The binder in this study covers a patch of ClpS, an adapter of the ATP-dependent Clp protease from Mycobacteriales, where strands and their neighboring loops meet the end of a helix. It is a nanobody, with three binding loops called CDR1, CDR2 and CDR3. Every structure and binding call here comes from prediction rather than measurement.

Target sequence: MSSPSAPLATPDVELDVHTLSSENLPWLCIVWDDPVNLMSYVTYVFQTVLGFSKKRATELMMQVHTEGKAVVSSGEKDKVEGDVKKLHTAGLWATMQQAG

Starting nanobody: EVQLVESGGGLVQPGGSLRLSCTTSTSTMRILMMGWYRQAPGKQRELVASITMFGRTRYADSMKGRFTISRDNARNTVFLEMNNLTTEDTAVYYCNADLMDAYGIAYEYWGQGTQVTVSS

Computed backbone of the complex, before any changes:
Amino acid sequence: MSSPSAPLATPDVELDVHTLSSENLPWLCIVWDDPVNLMSYVTYVFQTVLGFSKKRATELMMQVHTEGKAVVSSGEKDKVEGDVKKLHTAGLWATMQQAG
Amino acid sequence: EVQLVESGGGLVQPGGSLRLSCTTSTSTMRILMMGWYRQAPGKQRELVASITMFGRTRYADSMKGRFTISRDNARNTVFLEMNNLTTEDTAVYYCNADLMDAYGIAYEYWGQGTQVTVSS
Repeated sequence: MSSPSAPLATPDVELDVHTLSSENLPWLCIVWDDPVNLMSYVTYVFQTVLGFSKKRATELMMQVHTEGKAVVSSGEKDKVEGDVKKLHTAGLWATMQQAG
Repeated sequence: EVQLVESGGGLVQPGGSLRLSCTTSTSTMRILMMGWYRQAPGKQRELVASITMFGRTRYADSMKGRFTISRDNARNTVFLEMNNLTTEDTAVYYCNADLMDAYGIAYEYWGQGTQVTVSS
């Protein structure tokens, strides 16, 4: 899904406008490559824990395998924290970070 | 504050070799992945190579197998060996790292860049 281009029409306001932009950016859940988990297990976890189709889960697993990491969910901080915790329980390497 | 310190760039003749290194200054964060990107004038920054915390490597297709990334975990250092260089490899090379704090939050860091110039 491509993102729309943002116009440069955002207000040229004082120093504090940047905090609104930063604080509103979504959080990202990132899964990292690891040597312990089989590719088929990672695919299974993406389907069962995060609700992906087999096709999408396979694409994300391949991204983890070939690129070392993949973004597997995004949203509000609390949602992403929950996804990270579920992935940890499943034995995967997951972290979170704010987009930006 | 985390810093990435690059070294090893410089001027080299076509067909020559260079070894870049990048050391991260962290005592409290875990290295998730490190890599090298490059940017030639007027071009977009592009991946050269990356290496995960478990040693899996990835190379951009355009590197033609001439470059090798490796790491020394004891020194928090990543290396890029560049062989059989051509003028098209001339660029600023940037170290990149993904680090995780004690709370599981990841952060991305970039080095200042090191110039590699390949010319007769």

Numbering runs sequentially along each chain and follows no antibody scheme. Mutated residues belong to the binder, and the partners they contact belong to the target. Each trial builds on the template, the best design so far.

## Trial 1: CDR2 and CDR3

In Arg56Thr/Ala106Gln, the original CDR2 arginine forms a salt bridge with target Asp33, while the CDR3 alanine hydrogen-bonds to Met96, backbone to backbone. Against the template, the predicted advantage goes to the template. Gln106 adds a hydrogen bond to Thr95 and packs on Gln97, but Thr56 offers Asp33 only a neutral hydrogen bond. Losing the charge pair may outweigh the gains.

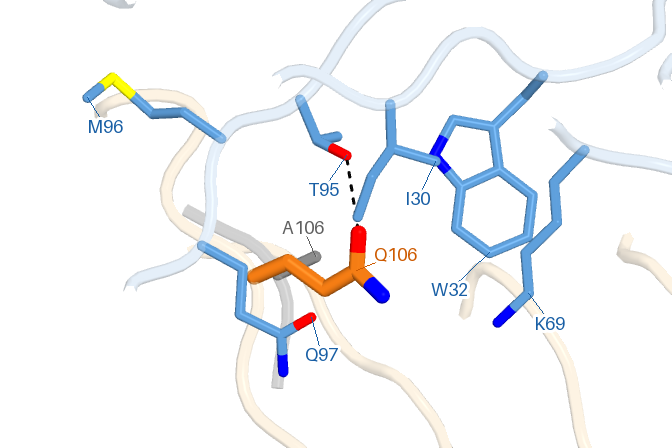
Ala106Gln near target Thr95, Met96 and Gln97, with the old side chain gray, the new one orange and target residues blue. Here and below, any dashes link polar atoms that lie close in one sampled model; the text counts only contacts that most of the models share.

## Trial 2: CDR1 and CDR2

Leu32Gln/Thr52Tyr/Arg56Lys changes a CDR1 leucine resting on target Trp32, a threonine grazing Asp33 and Gly68, and the arginine paired with Asp33. The variant is predicted to bind far more loosely. The nanobody shifts: Gln32 hydrogen-bonds to the target's own Arg56 and Val71, Tyr52 to Glu59, and Lys56 moves to Thr66 and Glu67. These contacts apparently cannot replace the tryptophan packing and salt bridge.

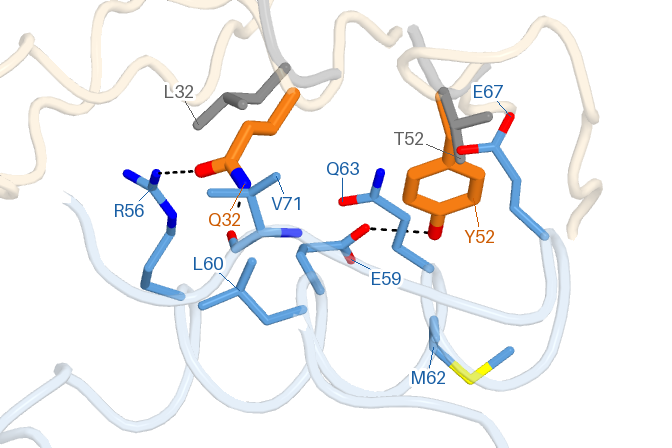
Leu32Gln/Thr52Tyr near target Arg56, Glu59 and Val71, with the old binder laid onto the new pose.

## Trial 3: CDR1 and CDR3

Leu32Tyr/Gly104Ser/Ile105Trp replaces the leucine on target Trp32, a glycine backbone-bonded to Met96 and an isoleucine brushing Met96. The computed verdict is strongly unfavorable. Tyr32 keeps Trp32 and bonds to the Asp33 backbone, Ser104 keeps the Met96 bond, and Trp105 reaches Trp27 and Lys77. However, binder Met33 loses Trp32 and Lys69, so the added bulk may disturb the fit.

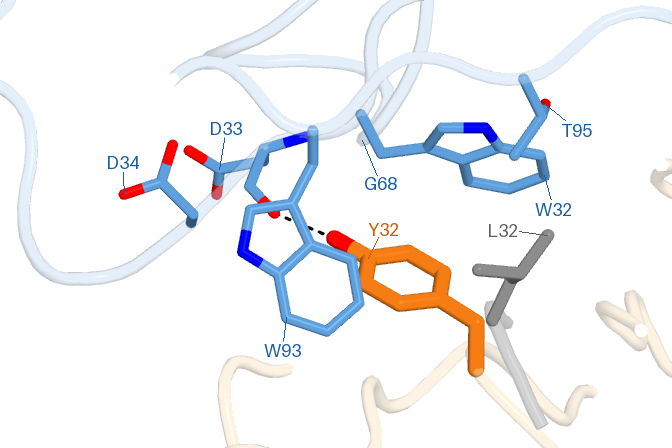
Leu32Tyr near target Trp32, Asp33 and Trp93.

## Trial 4: Positions 32 and 100

Leu32Ile/Met100His alters the leucine on target Trp32 and a CDR3 methionine lying against Thr95. The pair is predicted to stabilize the complex and becomes the template. Both new residues keep the old partners and add Trp93, while binder Arg58 gains a salt bridge to Asp33 and a bond to the His65 backbone. Fuller coverage of the tryptophans plausibly helps, though neither mutation can be credited alone.

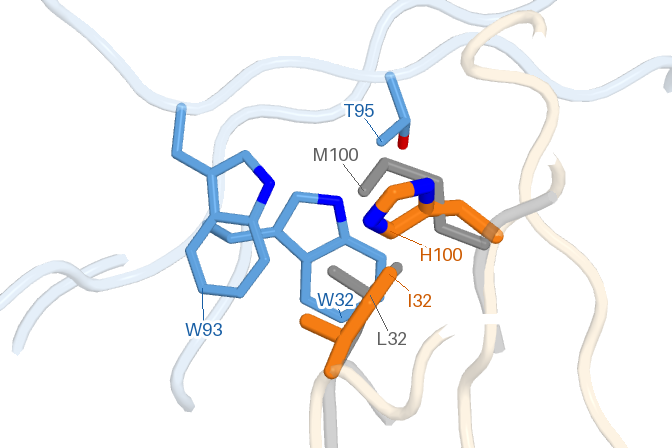
Leu32Ile/Met100His near target Trp32, Trp93 and Thr95.

## Trial 5: Positions 56, 98 and 105

Arg56Lys/Asp98Tyr/Ile105Thr changes the arginine on target Asp33, a CDR3 aspartate that packs on Trp32 and pairs with Lys69, and an isoleucine now touching Trp27. The template wins the predicted comparison by a wide margin. Lys56 preserves its salt bridge, but Tyr98 merely packs on Trp32 and Lys69, and Thr105 hardly reaches Trp27. Leaving Lys69 without its acidic partner is one likely cost.

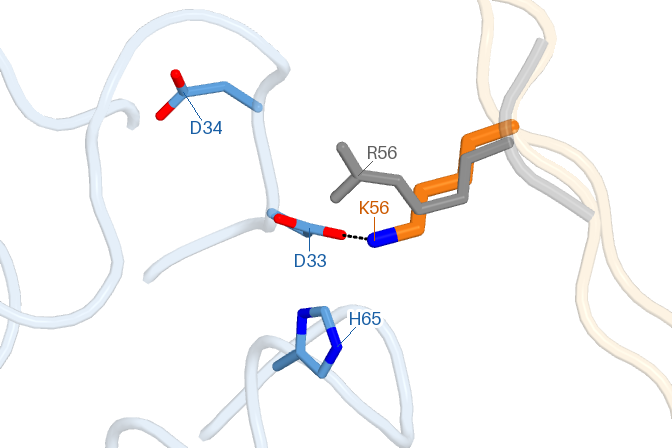
Arg56Lys near target Asp33, Asp34 and His65.

## Trial 6: Positions 56 and 58

Arg56Tyr/Arg58Lys replaces both CDR2 arginines that pair with target Asp33; Arg58 also bonds to the backbone of His65 and Thr66 and packs on Glu67. Binding is probably far looser than the template's, according to the prediction. No reliable pose emerges, so new contacts cannot be read. Tyrosine lacks the charge, and lysine lacks arginine's broad fan of hydrogen-bond donors, which may matter here.

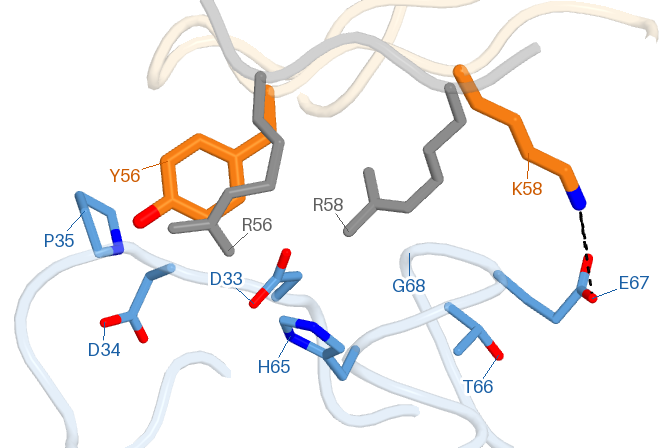
Arg56Tyr/Arg58Lys near target Asp33, His65, Thr66 and Glu67.

## Trial 7: Positions 54 and 58

Phe54Met/Arg58Leu exchanges a CDR2 ring lying across target Asp33, Asp34 and Pro35, and the arginine linking Asp33 to the helix end. The modelled verdict is heavily unfavorable. Met54 touches only Pro35, and Leu58 only Glu67. A flexible chain probably covers the loop less well than a flat ring, and leucine cannot reproduce arginine's polar bonds.

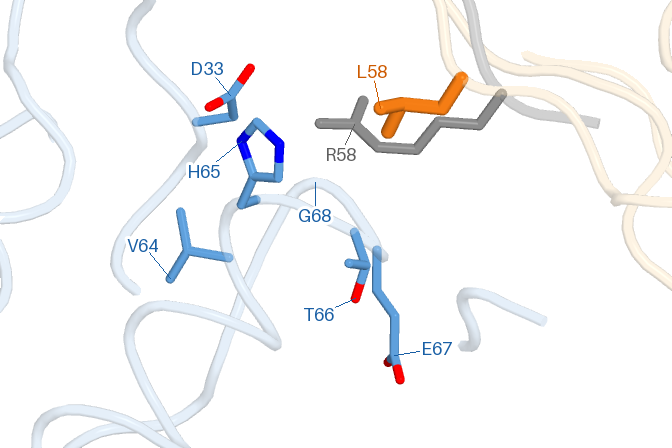
Arg58Leu near target Asp33, His65, Thr66 and Glu67.

## Trial 8: Positions 54 and 106

Phe54Trp/Ala106Ser changes that same ring and the alanine that packs on target Thr95 and bonds to Met96. The predicted result is a more stable complex, and both mutations enter the template. Trp54 covers the same loop residues, while Ser106 keeps the alanine's contacts and adds hydrogen bonds to Thr95 and Gln97. A small hydroxyl seems suited to this polar strand, although the serine is not tested alone.

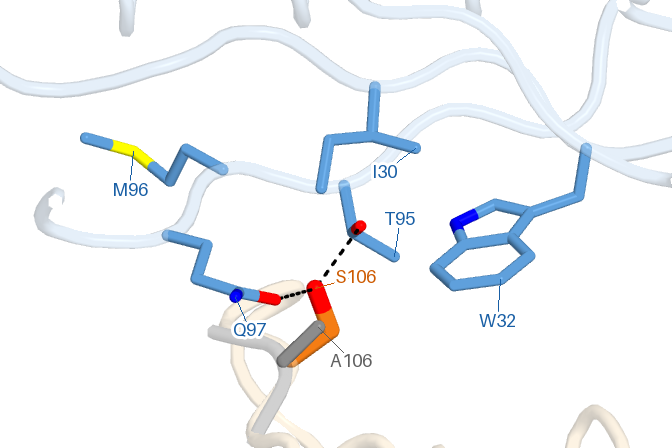
Ala106Ser near target Thr95, Met96 and Gln97.

## Trial 9: Positions 56 and 58

Arg56His/Arg58Asn swaps out the arginines, which both now pair with target Asp33 and hydrogen-bond to His65. The computed advantage lies with the template. His56 bonds to the His65 backbone and Asn58 packs on Thr66, but neither bridges to Asp33. Shorter, largely neutral side chains seem to serve this acidic spot poorly, even though binder Met33 regains Trp32 and Lys69.

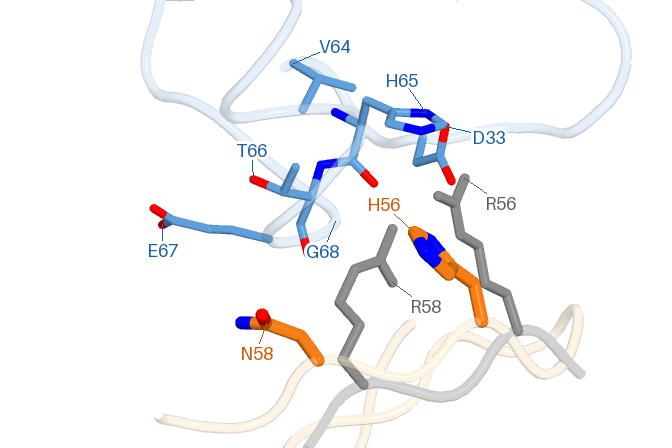
Arg56His/Arg58Asn near target Asp33, His65 and Thr66.

## Trial 10: Positions 54, 100 and 104

Trp54Phe/His100Gln/Gly104Ala alters the ring on the target's Asp33 to Pro35 loop, a histidine now barely reaching Trp93 and Thr95, and the glycine bonded to Met96. This variant is predicted to bind more tightly and takes over as the template. Phe54 and Ala104 keep the existing contacts, while Gln100 hydrogen-bonds to Trp93 and packs on Thr95. That bond may help, as may alanine's stiffer backbone; the trial cannot separate them.

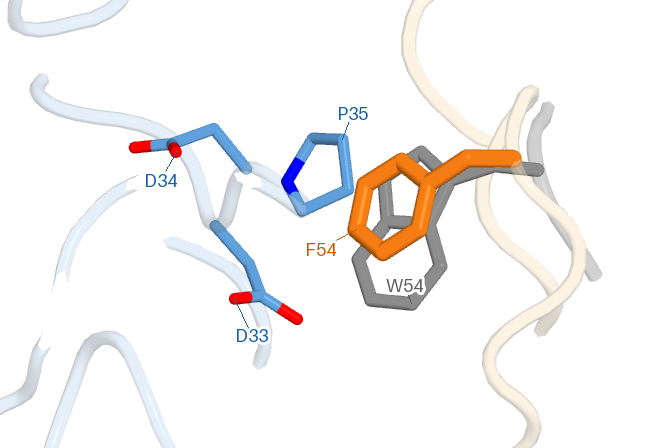
Trp54Phe near target Asp33, Asp34 and Pro35.

## Trial 11: Positions 53, 104 and 108

Met53Val/Ala104Phe/Glu108Ile changes a CDR2 methionine on target Trp93, the alanine bonded to Met96 and a CDR3 glutamate grazing Lys69. The predicted verdict is neutral, and the template stays. Val53 still packs on Trp93, Phe104 keeps its backbone bond and adds His88, and Ile108 remains peripheral. These positions look tolerant, unless gains and losses cancel.

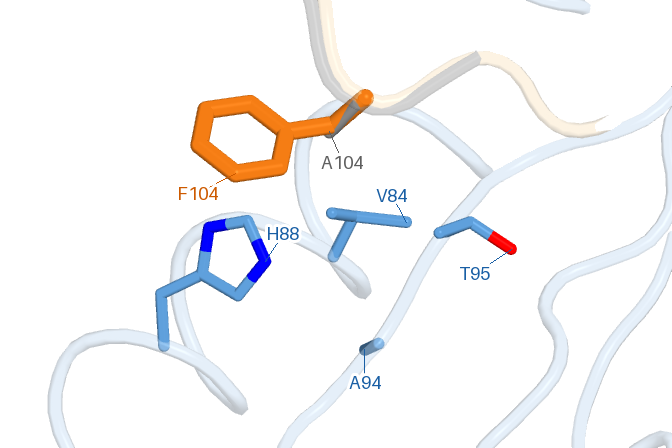
Ala104Phe near target Val84, His88 and Ala94.

## Trial 12: Positions 32 and 54

Ile32Gln/Phe54Asn puts amides in place of the isoleucine on target Trp32 and Trp93 and the ring on Asp33, Asp34 and Pro35. The change is predicted to destabilize the complex severely. Gln32 retains only Trp32, and Asn54 only Pro35. Both sites appear to need nonpolar surface, and amides are costly to strip of water unless they find new hydrogen bonds.

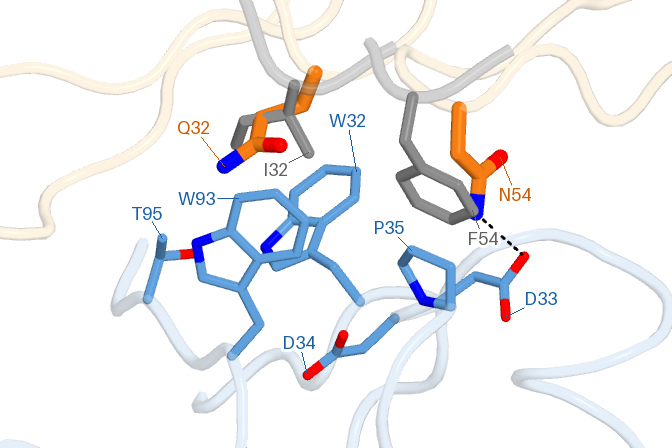
Ile32Gln/Phe54Asn near target Trp32, Pro35 and Trp93.

## Trial 13: Positions 104 and 105

Ala104Pro/Ile105Thr changes the alanine bonded to target Met96 and the isoleucine skimming Trp27 and Met96. Of the two designs, the prediction favors the template. The backbone bond survives and Thr105 skims the same residues, so the contacts do not explain the result. Proline might strain the loop.

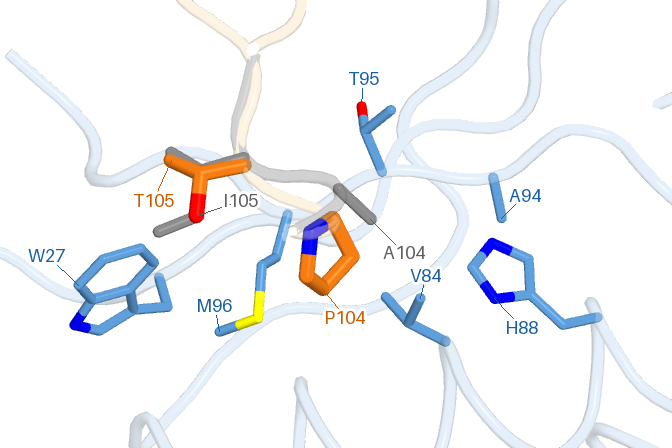
Ala104Pro/Ile105Thr near target Trp27, His88 and Met96.

## Trial 14: Positions 32 and 106

Ile32Leu/Ser106Ala restores two starting residues, replacing the isoleucine on both target tryptophans and the serine bonded to Thr95 and Gln97. Expect looser binding than the template's. Leu32 still touches Trp32 and Trp93, but Ala106 lacks the hydroxyl's bonds, and binder Arg58 lets go of Asp33 and the helix backbone. Either polar loss could account for the drop.

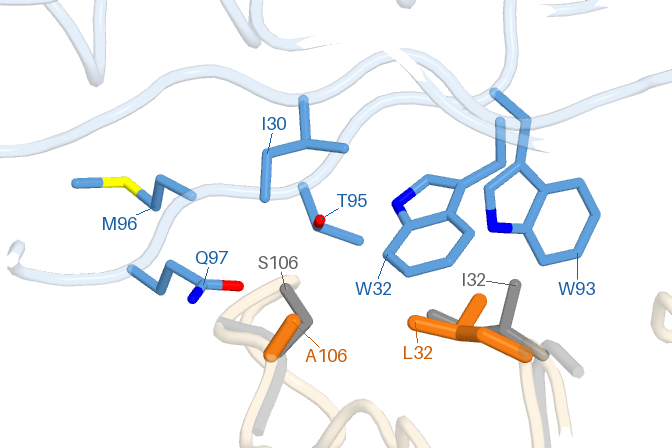
Ile32Leu/Ser106Ala near target Trp32, Trp93, Thr95 and Gln97.

## Trial 15: Positions 98, 105 and 106

Asp98Asn/Ile105Arg/Ser106Arg replaces the aspartate paired with target Lys69, the isoleucine near Trp27 and the serine on the Thr95 to Gln97 strand. The computed verdict is sharply unfavorable, and no trustworthy pose is found. Removing an acid and adding two arginines makes CDR3 much more positive, which could repel Lys69; the long side chains may also crowd the strand.

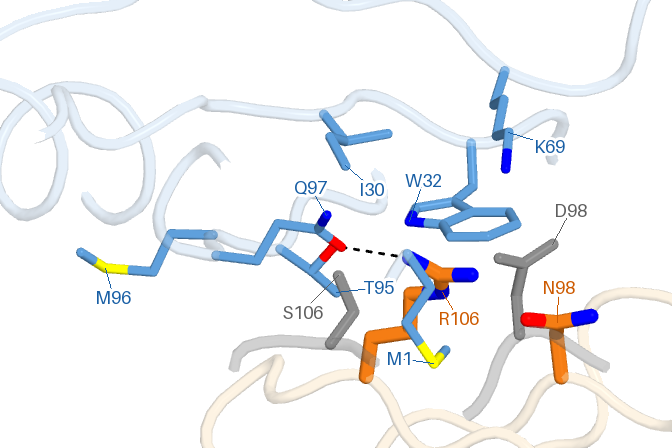
Asp98Asn/Ser106Arg near target Lys69, Thr95 and Gln97.

## Trial 16: Positions 58 and 105

Arg58Ile/Ile105Leu changes the arginine tying target Asp33 to the His65 and Thr66 backbone, and the isoleucine brushing Trp27 and Met96. The modelled complex is destabilized. Leu105 packs more fully on both partners, but Ile58 keeps only Glu67, and binder Phe54 slips off Asp33 and Asp34. The extra packing apparently cannot pay for the arginine's lost bonds.

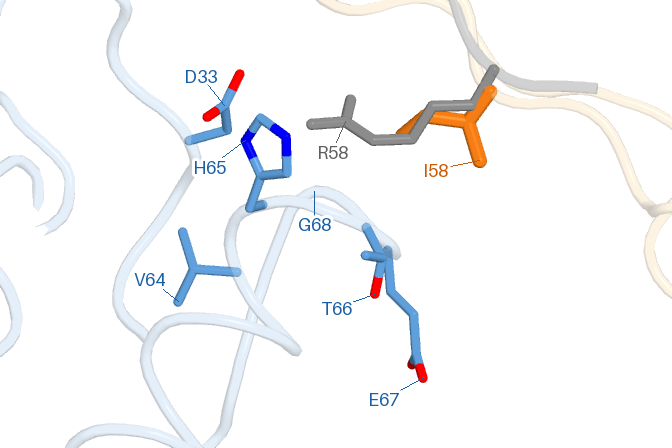
Arg58Ile near target Asp33, His65, Thr66 and Glu67.

## Trial 17: Positions 32 and 106

Ile32Val/Ser106Gly trims the isoleucine on target Trp32 and Trp93 and the serine bonded to Thr95 and Gln97. The predicted advantage goes to the template. Val32 still reaches both tryptophans, whereas Gly106 keeps only the backbone bond to Met96. As with alanine, the missing hydroxyl is a plausible cause, though valine's smaller surface may contribute.

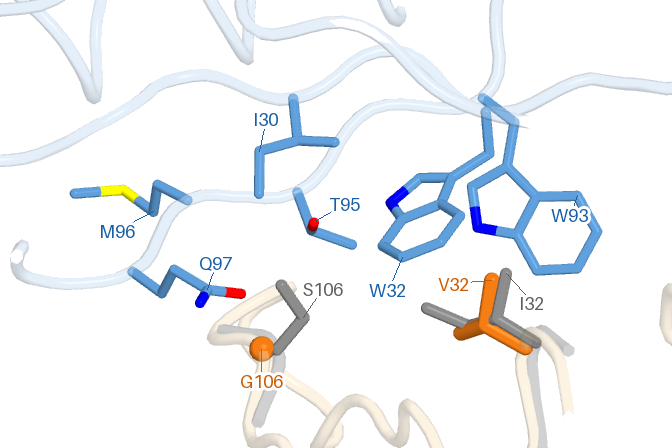
Ile32Val/Ser106Gly near target Trp32, Trp93, Thr95 and Gln97.

## Trial 18: Positions 31, 58 and 107

Ile31Pro/Arg58His/Tyr107Leu changes a CDR1 isoleucine with no stable target contact, the arginine bridging Asp33 and the helix end, and a CDR3 tyrosine on Met1. The variant is predicted to be looser than the template. Pro31 also finds no steady partner, Leu107 only grazes Gln97, and His58 keeps just Glu67. The loss of arginine's polar network is again a likely contributor.

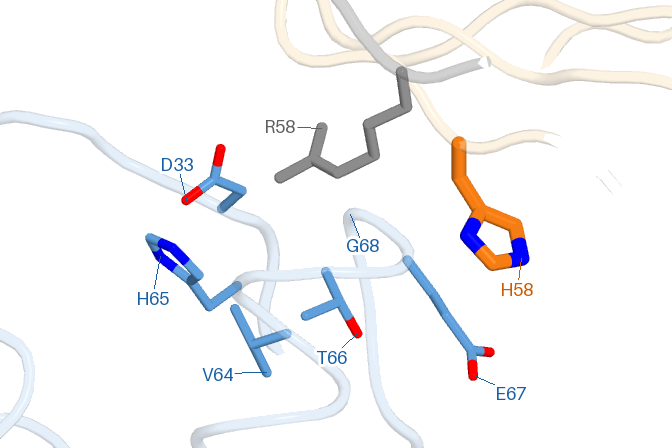
Arg58His near target Asp33, His65, Thr66 and Glu67.

## The best design

The best design is the template from trial 10, carrying Leu32Ile/Met100Gln/Gly104Ala/Ala106Ser relative to the start. It is predicted to bind far better than the starting nanobody, with a confidently modelled interface.

Final nanobody: EVQLVESGGGLVQPGGSLRLSCTTSTSTMRIIMMGWYRQAPGKQRELVASITMFGRTRYADSMKGRFTISRDNARNTVFLEMNNLTTEDTAVYYCNADLQDAYAISYEYWGQGTQVTVSS

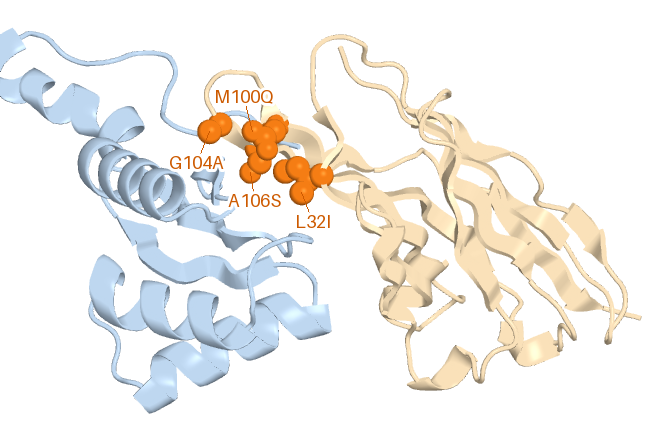
The whole final complex, with the target pale blue, the binder pale orange and side chains that differ from the start as orange spheres.

## What this target wants

Because mutations always came in groups, these preferences are inferences. On target Trp32 and Trp93, the predictions favor nonpolar packing, with isoleucine at binder position 32 supported by Met33 and Met53. Over the target's Asp33 to Pro35 loop, they favor an aromatic ring at 54, either phenylalanine or tryptophan.

Around this packing, they favor matched charges: binder Arg56 and Arg58 for target Asp33, and binder Asp98 for Lys69. Every variant replacing one of these fares worse, even with lysine standing in for arginine. Along the target strand, they favor backbone bonds from positions 104 and 106 to Met96, a small hydroxyl at 106 for Thr95 and Gln97, and glutamine at 100 for Trp93.

Positions 53, 104 and 108 appear to allow some freedom. The predictions argue against glutamine or tyrosine at 32, a nonaromatic residue at 54, proline at 104 combined with threonine at 105, extra positive charge in CDR3, and giving up a salt bridge for packing elsewhere.